# Side-chain swaps in a nanobody against a bacterial WYL domain-containing protein

Target, the WYL domain-containing protein: MSSSQHRHDRLAQRLTFIITQLFKGETLSLKGLAQEFNVSVRTLQRDFNERLIYLDLDYKAGCYWLAKSQRFFRTDKDILQFASMTSMVPFFPSLDRKLISVLLDSEEAPPYLIYHEAPQHSPSLFGAFAVLTQAIIDKRCIQFLYCDTTVKGIAPYKLIYFDGHWYFCGVKVRNKTIQVFYLKEMSDVFVTQHTFIKQQEVEQLIQQPQFIMALPHFHYIKTLMMSS

Starting nanobody, numbered sequentially along its chain: EVQLVESGGGTVQPGGSLRLSCEVSGTISGINFNGWDRQAPGKQRELVATIFRTDILFYADSVKGRFAISRDKDKNTVYLEMNNLKPEDTAVYYCDVLYFDEELGALALSWGQGTQVTVSS

Predicted complex (target, then binder):
Amino acid sequence: MSSSQHRHDRLAQRLTFIITQLFKGETLSLKGLAQEFNVSVRTLQRDFNERLIYLDLDYKAGCYWLAKSQRFFRTDKDILQFASMTSMVPFFPSLDRKLISVLLDSEEAPPYLIYHEAPQHSPSLFGAFAVLTQAIIDKRCIQFLYCDTTVKGIAPYKLIYFDGHWYFCGVKVRNKTIQVFYLKEMSDVFVTQHTFIKQQEVEQLIQQPQFIMALPHFHYIKTLMMSS
Amino acid sequence: EVQLVESGGGTVQPGGSLRLSCEVSGTISGINFNGWDRQAPGKQRELVATIFRTDILFYADSVKGRFAISRDKDKNTVYLEMNNLKPEDTAVYYCDVLYFDEELGALALSWGQGTQVTVSS
């Protein structure tokens, strides 16, 4: 390779490193970089002030960093997309960037006190969740172990998260009864070859507010019944 | 196994009244709500009224103030008193119950075959 080609390769490697570190939020010392790349401070000043002129950089005491205007910030769209994906939007009377920044700031005591438990996750719970998800999509009947009892002939309809717990809703094919299971107690989920046709009335019933609001009481009642 | 038997449907003129009954039989324990849903021809099934184990009541906006749900715990029977009936109340009315199935260790929702209510002149 020519001397010009090696110089060009070294320049590209140096600039790529600098750009990568700046976008990670690092503060870069001119003296530190000069030592690392075996170049003069003047060479690095040319890098920052001439070659990287399109970046908005702050400088103080021999150090460069991205200006606050160029740091990666979540946009209002990104914040709202995350809130929507996690079903947080209806939870708040209003949702703006200031409210989200207050909630995401782990260093400050927030003015809010929210009693909401996240679900406790286990490896078996995630395995059953993925299998049930696919069975719902594929409209295939399942069987599984529930509280040491084998449950068969279930047409899977919905996985419902409510207030710290996941629930699984299906229909017992034999008698067309909607049954709700606590996902944490399901294991050995097996997808059978039998398919089913989703009934619109079941979809409508499991989304009704009185049905959804009963789910937290199920968790409580199940705990009491199993402890006796 | 839980069974539900609705009765009291029929044909009435606009402004009339009907009282629906739903007798729930079988072994029931745990948390219950009892309620009524309805389905008009070509329409989706919709909630009408619910009475929770705690005696909290819930009504759809379309029936609030005209319908009253109640129950007789000794007879395991839930009632729906429907007053000032309108043609849009014409539907099949289904009784339902949500209960804890001790044998299964899970919640179960069951409903009856329904009773027809027709409001016409």

All structures and effects on binding here are computed, not measured, and reflect how a structure prediction model judges the interface.

## CDR3 and the patch around target Phe211

The first candidate makes two CDR3 swaps in the starting template, Glu102→Thr/Leu107→His. Glu102 rests on target Met225, while Leu107 pairs its backbone with target Val180 and packs against Val180 and Phe218. As far as predicted binding goes, the pair is strongly detrimental and is dropped. The model cannot place this binder with confidence. A polar histidine may suit that greasy site poorly, but neither swap is isolated.

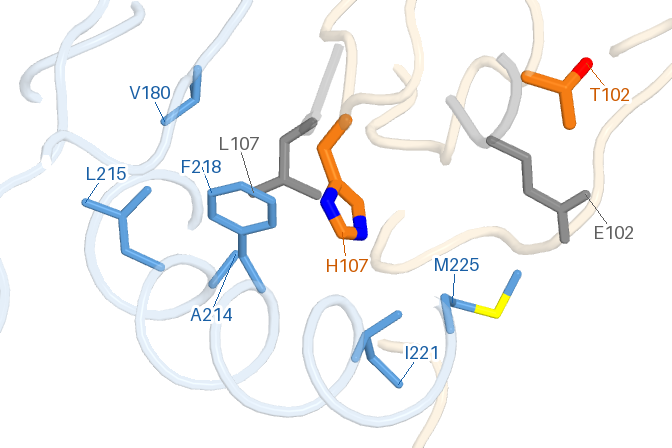
Leu107→His/Glu102→Thr laid onto the template's pose near target Val180, Phe218 and Met225, with old side chains gray, new ones orange and target residues blue. Only one of the repeated predictions is pictured each time, with dashes for its possible hydrogen bonds; a bond that most other predictions lack is treated as absent in the text.

Next comes Phe33→Tyr/Leu104→Ile. Phe33, in CDR1, lies against target Gln210 and Phe211; Leu104, in CDR3, against target Gln179 and Phe181. This is likely a better binder and becomes the template. Ile104 keeps the same partners, and Tyr33 adds target Ala214. Its slightly longer aromatic side chain may cover the helix more fully, though either swap could be responsible.

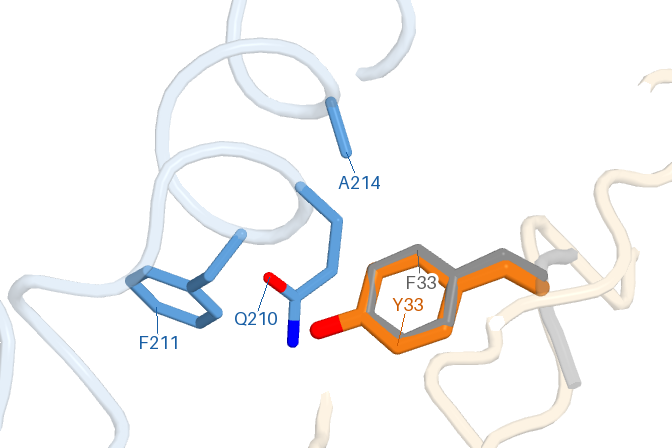
Phe33→Tyr beside target Gln210, Phe211 and Ala214.

Leu98→Phe enlarges a CDR3 residue that sits on target Phe211. The prediction is affinity parity, so the template stands. Phe98 also reaches target Val180, Ala214 and Leu215, and binder Asn32 hydrogen-bonds to the Ala214 backbone. Binder Leu107 loses its packing on Val180, however, so the ring may be trading one contact for another.

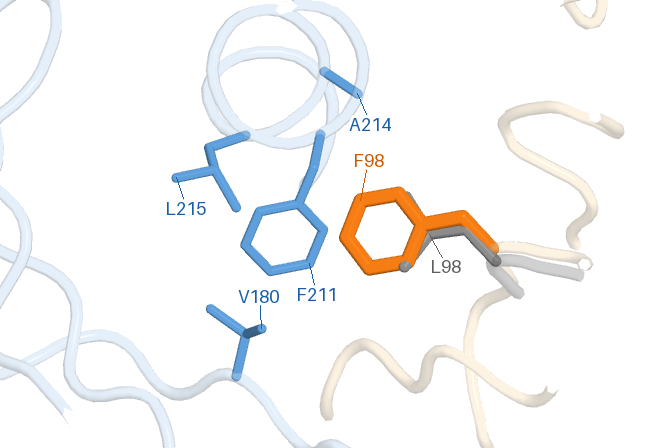
Leu98→Phe among target Val180, Phe211, Ala214 and Leu215.

In Tyr33→Phe/Leu98→Phe/Glu102→Pro, the outgoing tyrosine covers target Gln210, Phe211 and Ala214, the leucine meets Phe211, and the glutamate grazes Met225. With these introduced, predicted affinity falls, and they are discarded. Phe33 retains only Ala214, Phe98 again takes over Val180 from binder Leu107, and Pro102 has no lasting partner. Since Leu98→Phe alone is neutral, the cost probably involves the lost hydroxyl, the stiff proline or the combination.

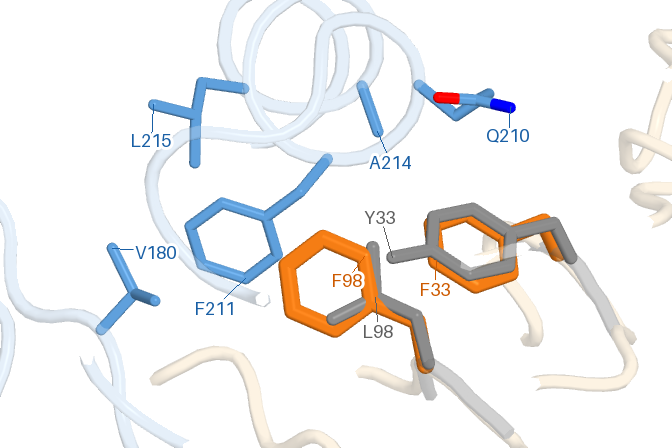
Tyr33→Phe/Leu98→Phe near target Val180, Gln210, Phe211 and Ala214.

Consider Phe58→Leu, at a CDR2 position with no consistent target contact. It tends to improve predicted binding and joins the template. Leu58 settles against target Gln210, which binder Leu47 leaves, and binder Arg45 forms a salt bridge with target Glu201. The smaller side chain may let this face of the nanobody seat more comfortably.

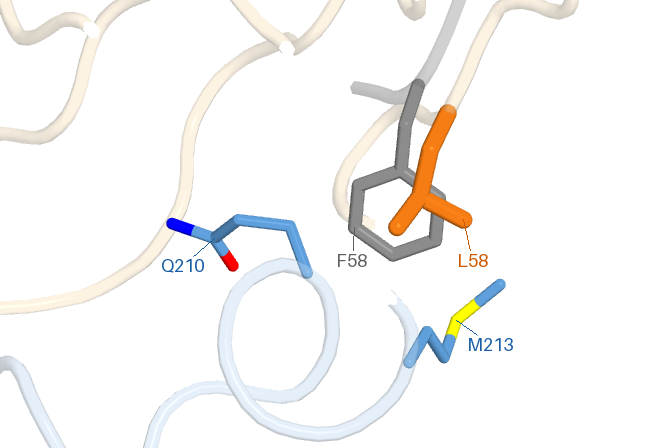
Phe58→Leu near target Gln210 and Met213.

Tyr33→Leu removes the CDR1 ring lying across target Gln210, Phe211 and Ala214. Computed affinity turns out far lower, and tyrosine stays. Leu33 keeps Gln210 and Ala214 but misses Phe211. New hydrogen bonds, from binder Asn32 to Ala214 and from the backbones of binder Arg45 and Leu47 to target Gln208, do not compensate. This suggests that the site needs an aromatic ring, and that hydrophobicity alone is insufficient.

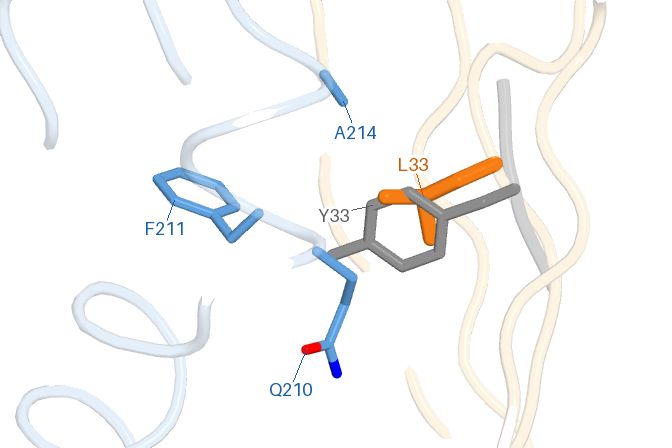
Tyr33→Leu beside target Gln210, Phe211 and Ala214.

## The target's strand edge and neighbouring helices

Ala108→Leu/Leu109→Thr changes the CDR3 stretch running along a target strand. Ala108 skims target Thr177, Ile178 and Gln179; Leu109 pairs its backbone with Ile178 and packs against Ile178, Leu205 and Phe211. For modelled binding the pair is severely detrimental, and it is set aside. No reliable complex emerges. Threonine may underfill the hydrophobic site, or Leu108 may crowd the strand.

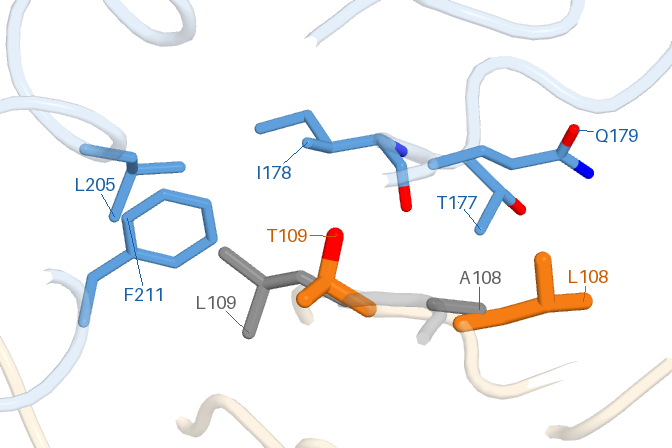
Leu109→Thr/Ala108→Leu laid onto the template's pose near target Thr177, Ile178, Leu205 and Phe211.

Tyr33→Arg/Tyr99→Arg/Gly105→Pro spans CDR1 and CDR3. Tyr33 covers the target's Phe211 patch, Tyr99 brushes target Thr177, and Gly105 lightly meets target Tyr146, Phe218 and Lys222. This is likely a much poorer binder than the template, which is retained. Its placement is uncertain. Losing the ring at 33 could suffice, given the leucine result, but the added charges and the proline's backbone restraint may contribute.

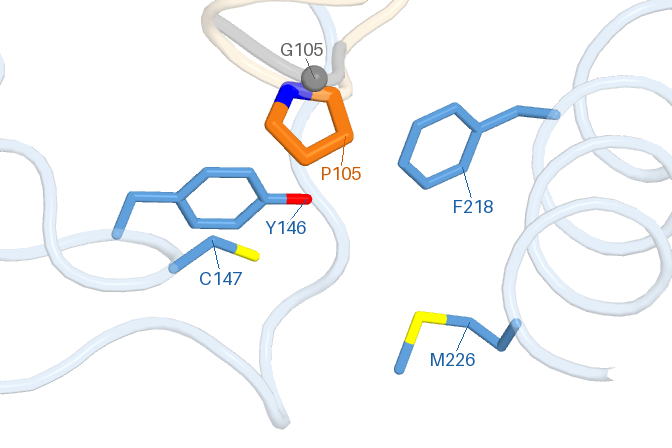
Gly105→Pro near target Tyr146, Cys147, Phe218 and Met226.

Asp96→Leu replaces an acid at the base of CDR3 that only just reaches target Leu205 and Gln210. A large affinity loss is predicted, so Asp96 remains. Leu96 does pack on Leu205. Elsewhere, binder Ser29 meets target Met225 and binder Asp37 hydrogen-bonds to target Gln208, while binder Trp111 loses target Val202. These contacts do not explain so steep a drop.

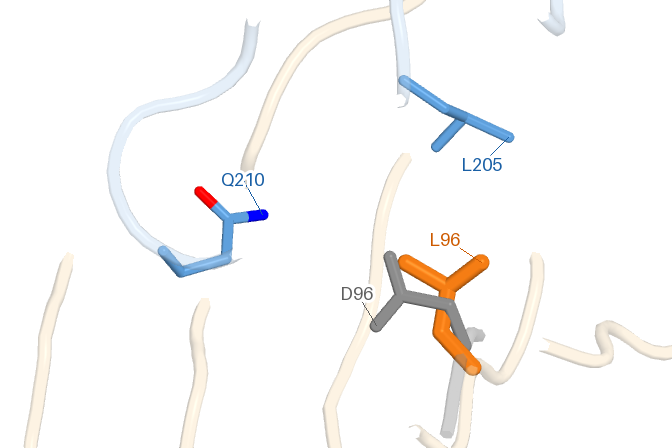
Asp96→Leu beside target Leu205 and Gln210.

Leu98→Arg puts a charge where leucine contacts target Phe211. With it introduced, expected affinity falls sharply, and the swap is rejected. The model finds no convincing binding arrangement. Because phenylalanine is tolerated here, size is a less likely cause than burying a charge among nonpolar residues.

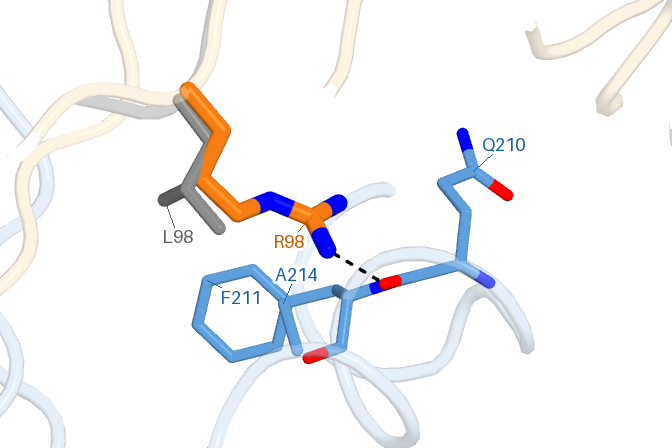
Leu98→Arg near target Gln210, Phe211 and Ala214.

Consider Ser29→Gly/Asn32→Gln/Phe100→Ile. In CDR1, Ser29 grazes target Met225 and Asn32 grazes Ala214 and Ile221; in CDR3, Phe100 leans on target Ile221, Lys222 and Met225. The set tends to improve computed binding and is carried forward. Gly29 has no persistent contact, Gln32 brushes Ile221, and Ile100 packs on Ile221 alone. Binder Asp101 gains a hydrogen bond to target Gln179, as binder Ile104 leaves Gln179 and binder Leu109 leaves target Leu205. The loops may settle better with less bulk, but no single swap can be credited.

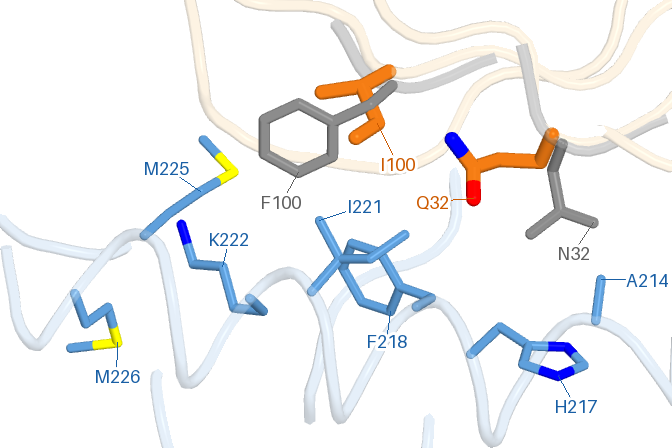
Phe100→Ile/Asn32→Gln near target Ala214, Ile221, Lys222 and Met225.

Leu98→Met offers a more flexible side chain in place of the leucine on target Phe211. Predicted affinity turns out essentially unchanged, and leucine is kept. Met98 makes the same contact, consistent with a site that accepts several nonpolar shapes.

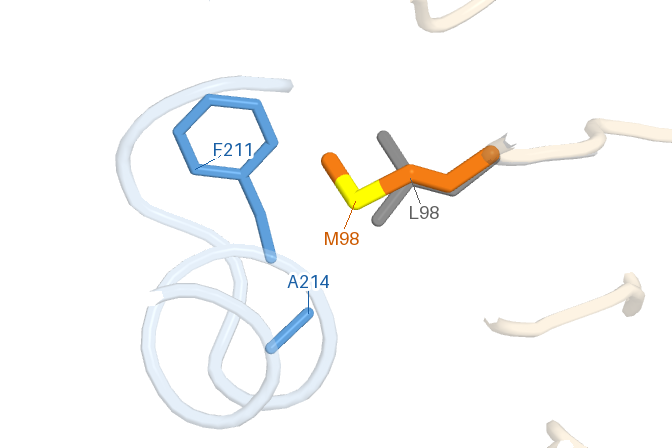
Leu98→Met beside target Phe211 and Ala214.

## CDR2 and the CDR3 contact surface

Arg53→Asn shortens a CDR2 residue that brushes target Ile221. As far as modelled binding goes, it is neutral and is not adopted. Asn53 grazes target His217 instead, so neither side chain appears to contribute much.

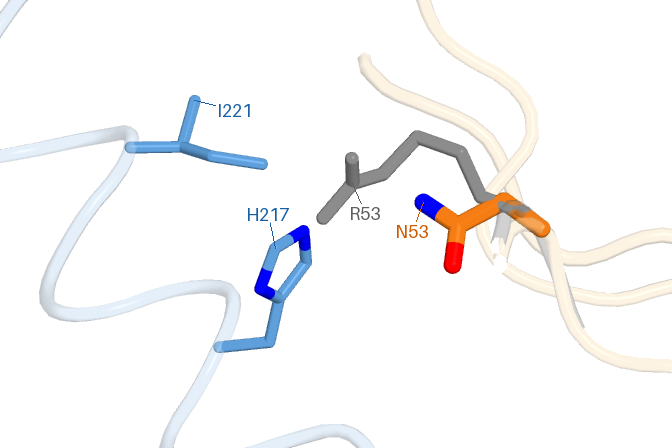
Arg53→Asn near target His217 and Ile221.

Ile56→Ser alters a CDR2 residue with no regular target partner. The candidate is likely on par with the template, which stays. Ser56 finds no partner either, probably explaining why the change in polarity matters so little.

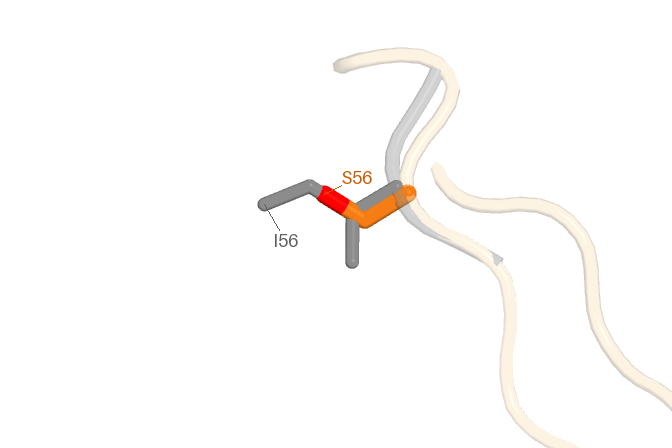
Ile56→Ser, with no target residue close enough to draw.

Tyr33→Asp/Leu109→Glu/Ser110→His replaces the CDR1 ring on target Gln210, Phe211 and Ala214, the CDR3 leucine on target Ile178 and Phe211, and a serine skimming target Thr177. The prediction is a large affinity loss, and none is kept. The binder has no dependable docking position. Two acids facing a hydrophobic patch are a plausible cause, although the swaps cannot be separated.

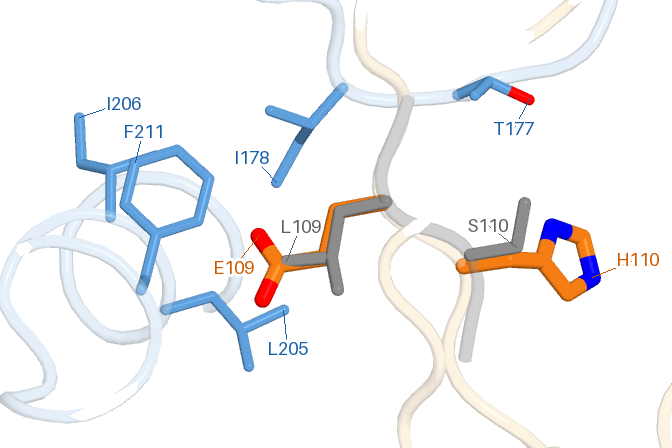
Leu109→Glu/Ser110→His laid onto the template's pose near target Thr177, Ile178, Leu205 and Phe211.

Ala106→Arg lengthens a small CDR3 residue resting on target Phe181. With it introduced, computed affinity falls, so alanine stays. Arg106 packs on Phe181 and target Gln179 and hydrogen-bonds to the latter, while binder Asp101 loses its own bond there. Binder Ile104 shifts from Phe181 to target Thr149, and binder Leu109 regains target Leu205. Arginine seems to displace useful contacts made by its neighbours.

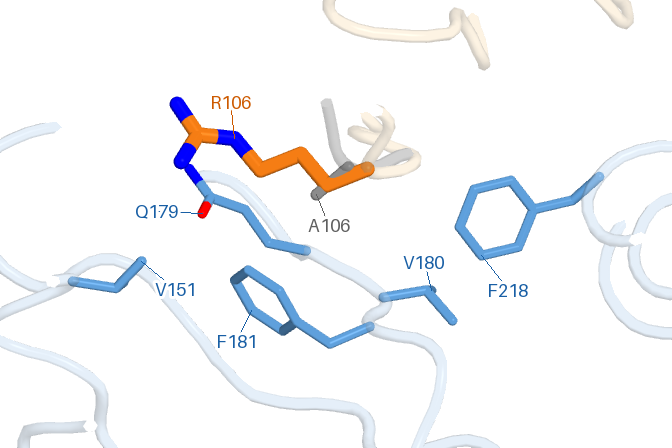
Ala106→Arg near target Val151, Gln179 and Phe181.

Consider Asp55→Gly, where the CDR2 aspartate makes no sustained contact with the target. It tends to leave predicted binding alone, and the template is unchanged. Gly55 likewise has no partner, and a new hydrogen bond from binder Gln32 to target His217 brings no evident benefit.

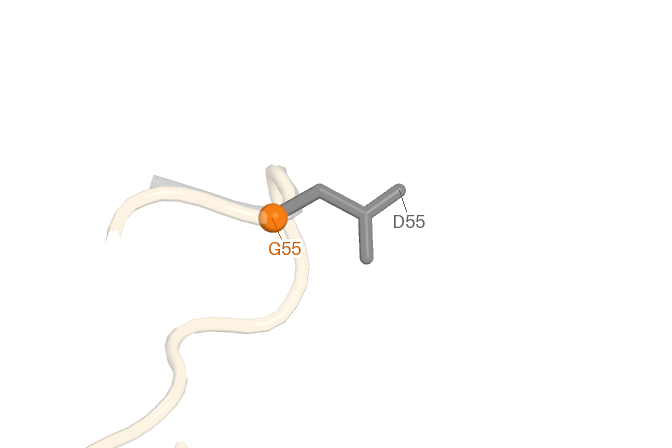
Asp55→Gly, with no target residue near enough to show.

## The whole interface

The best design carries Ser29→Gly/Asn32→Gln/Phe33→Tyr/Phe58→Leu/Phe100→Ile/Leu104→Ile. It is predicted to bind far better than the starting nanobody, with a confidently modelled interface.

Final sequence: EVQLVESGGGTVQPGGSLRLSCEVSGTIGGIQYNGWDRQAPGKQRELVATIFRTDILLYADSVKGRFAISRDKDKNTVYLEMNNLKPEDTAVYYCDVLYIDEEIGALALSWGQGTQVTVSS

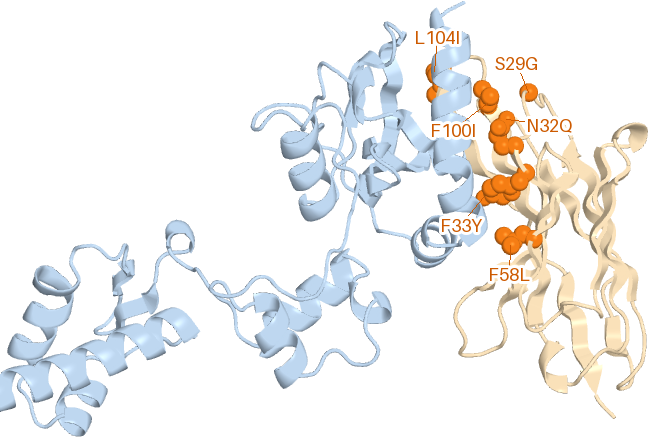
The final complex, with the target pale blue, the binder pale orange and side chains that differ from the start as orange spheres.

The predictions favor a binder that pairs with the target's strand edge and covers the hydrophobic surface beside it. Binder Leu107 and Leu109 make backbone hydrogen bonds to target Val180 and Ile178, with their side chains on Phe218 and Phe211. Polar replacements at either fare badly, though only ever alongside other swaps. Around target Phe211, the model prefers an aromatic at binder position 33, with tyrosine in the best design, and a nonpolar residue at 98, where leucine, methionine and phenylalanine are comparable.

At the edges, it favors leucine over phenylalanine at binder 58, against target Gln210, and alanine over arginine at 106, against target Phe181. Binder Ile100 and Ile104 pack on target Ile221 and Phe181, and binder Asp101 bonds to target Gln179. The framework takes part too, with binder Gln44, Arg45 and Trp111 lining the target helix from Glu201 to Leu205, although they are never swapped. Binder positions 53, 55 and 56 tolerate the changes tried.

The predictions argue against putting charge on the Phe211 patch, removing the ring at 33, or replacing binder Asp96 with leucine. Added contacts alone are a poor guide, since several candidates gain them with no gain in predicted affinity.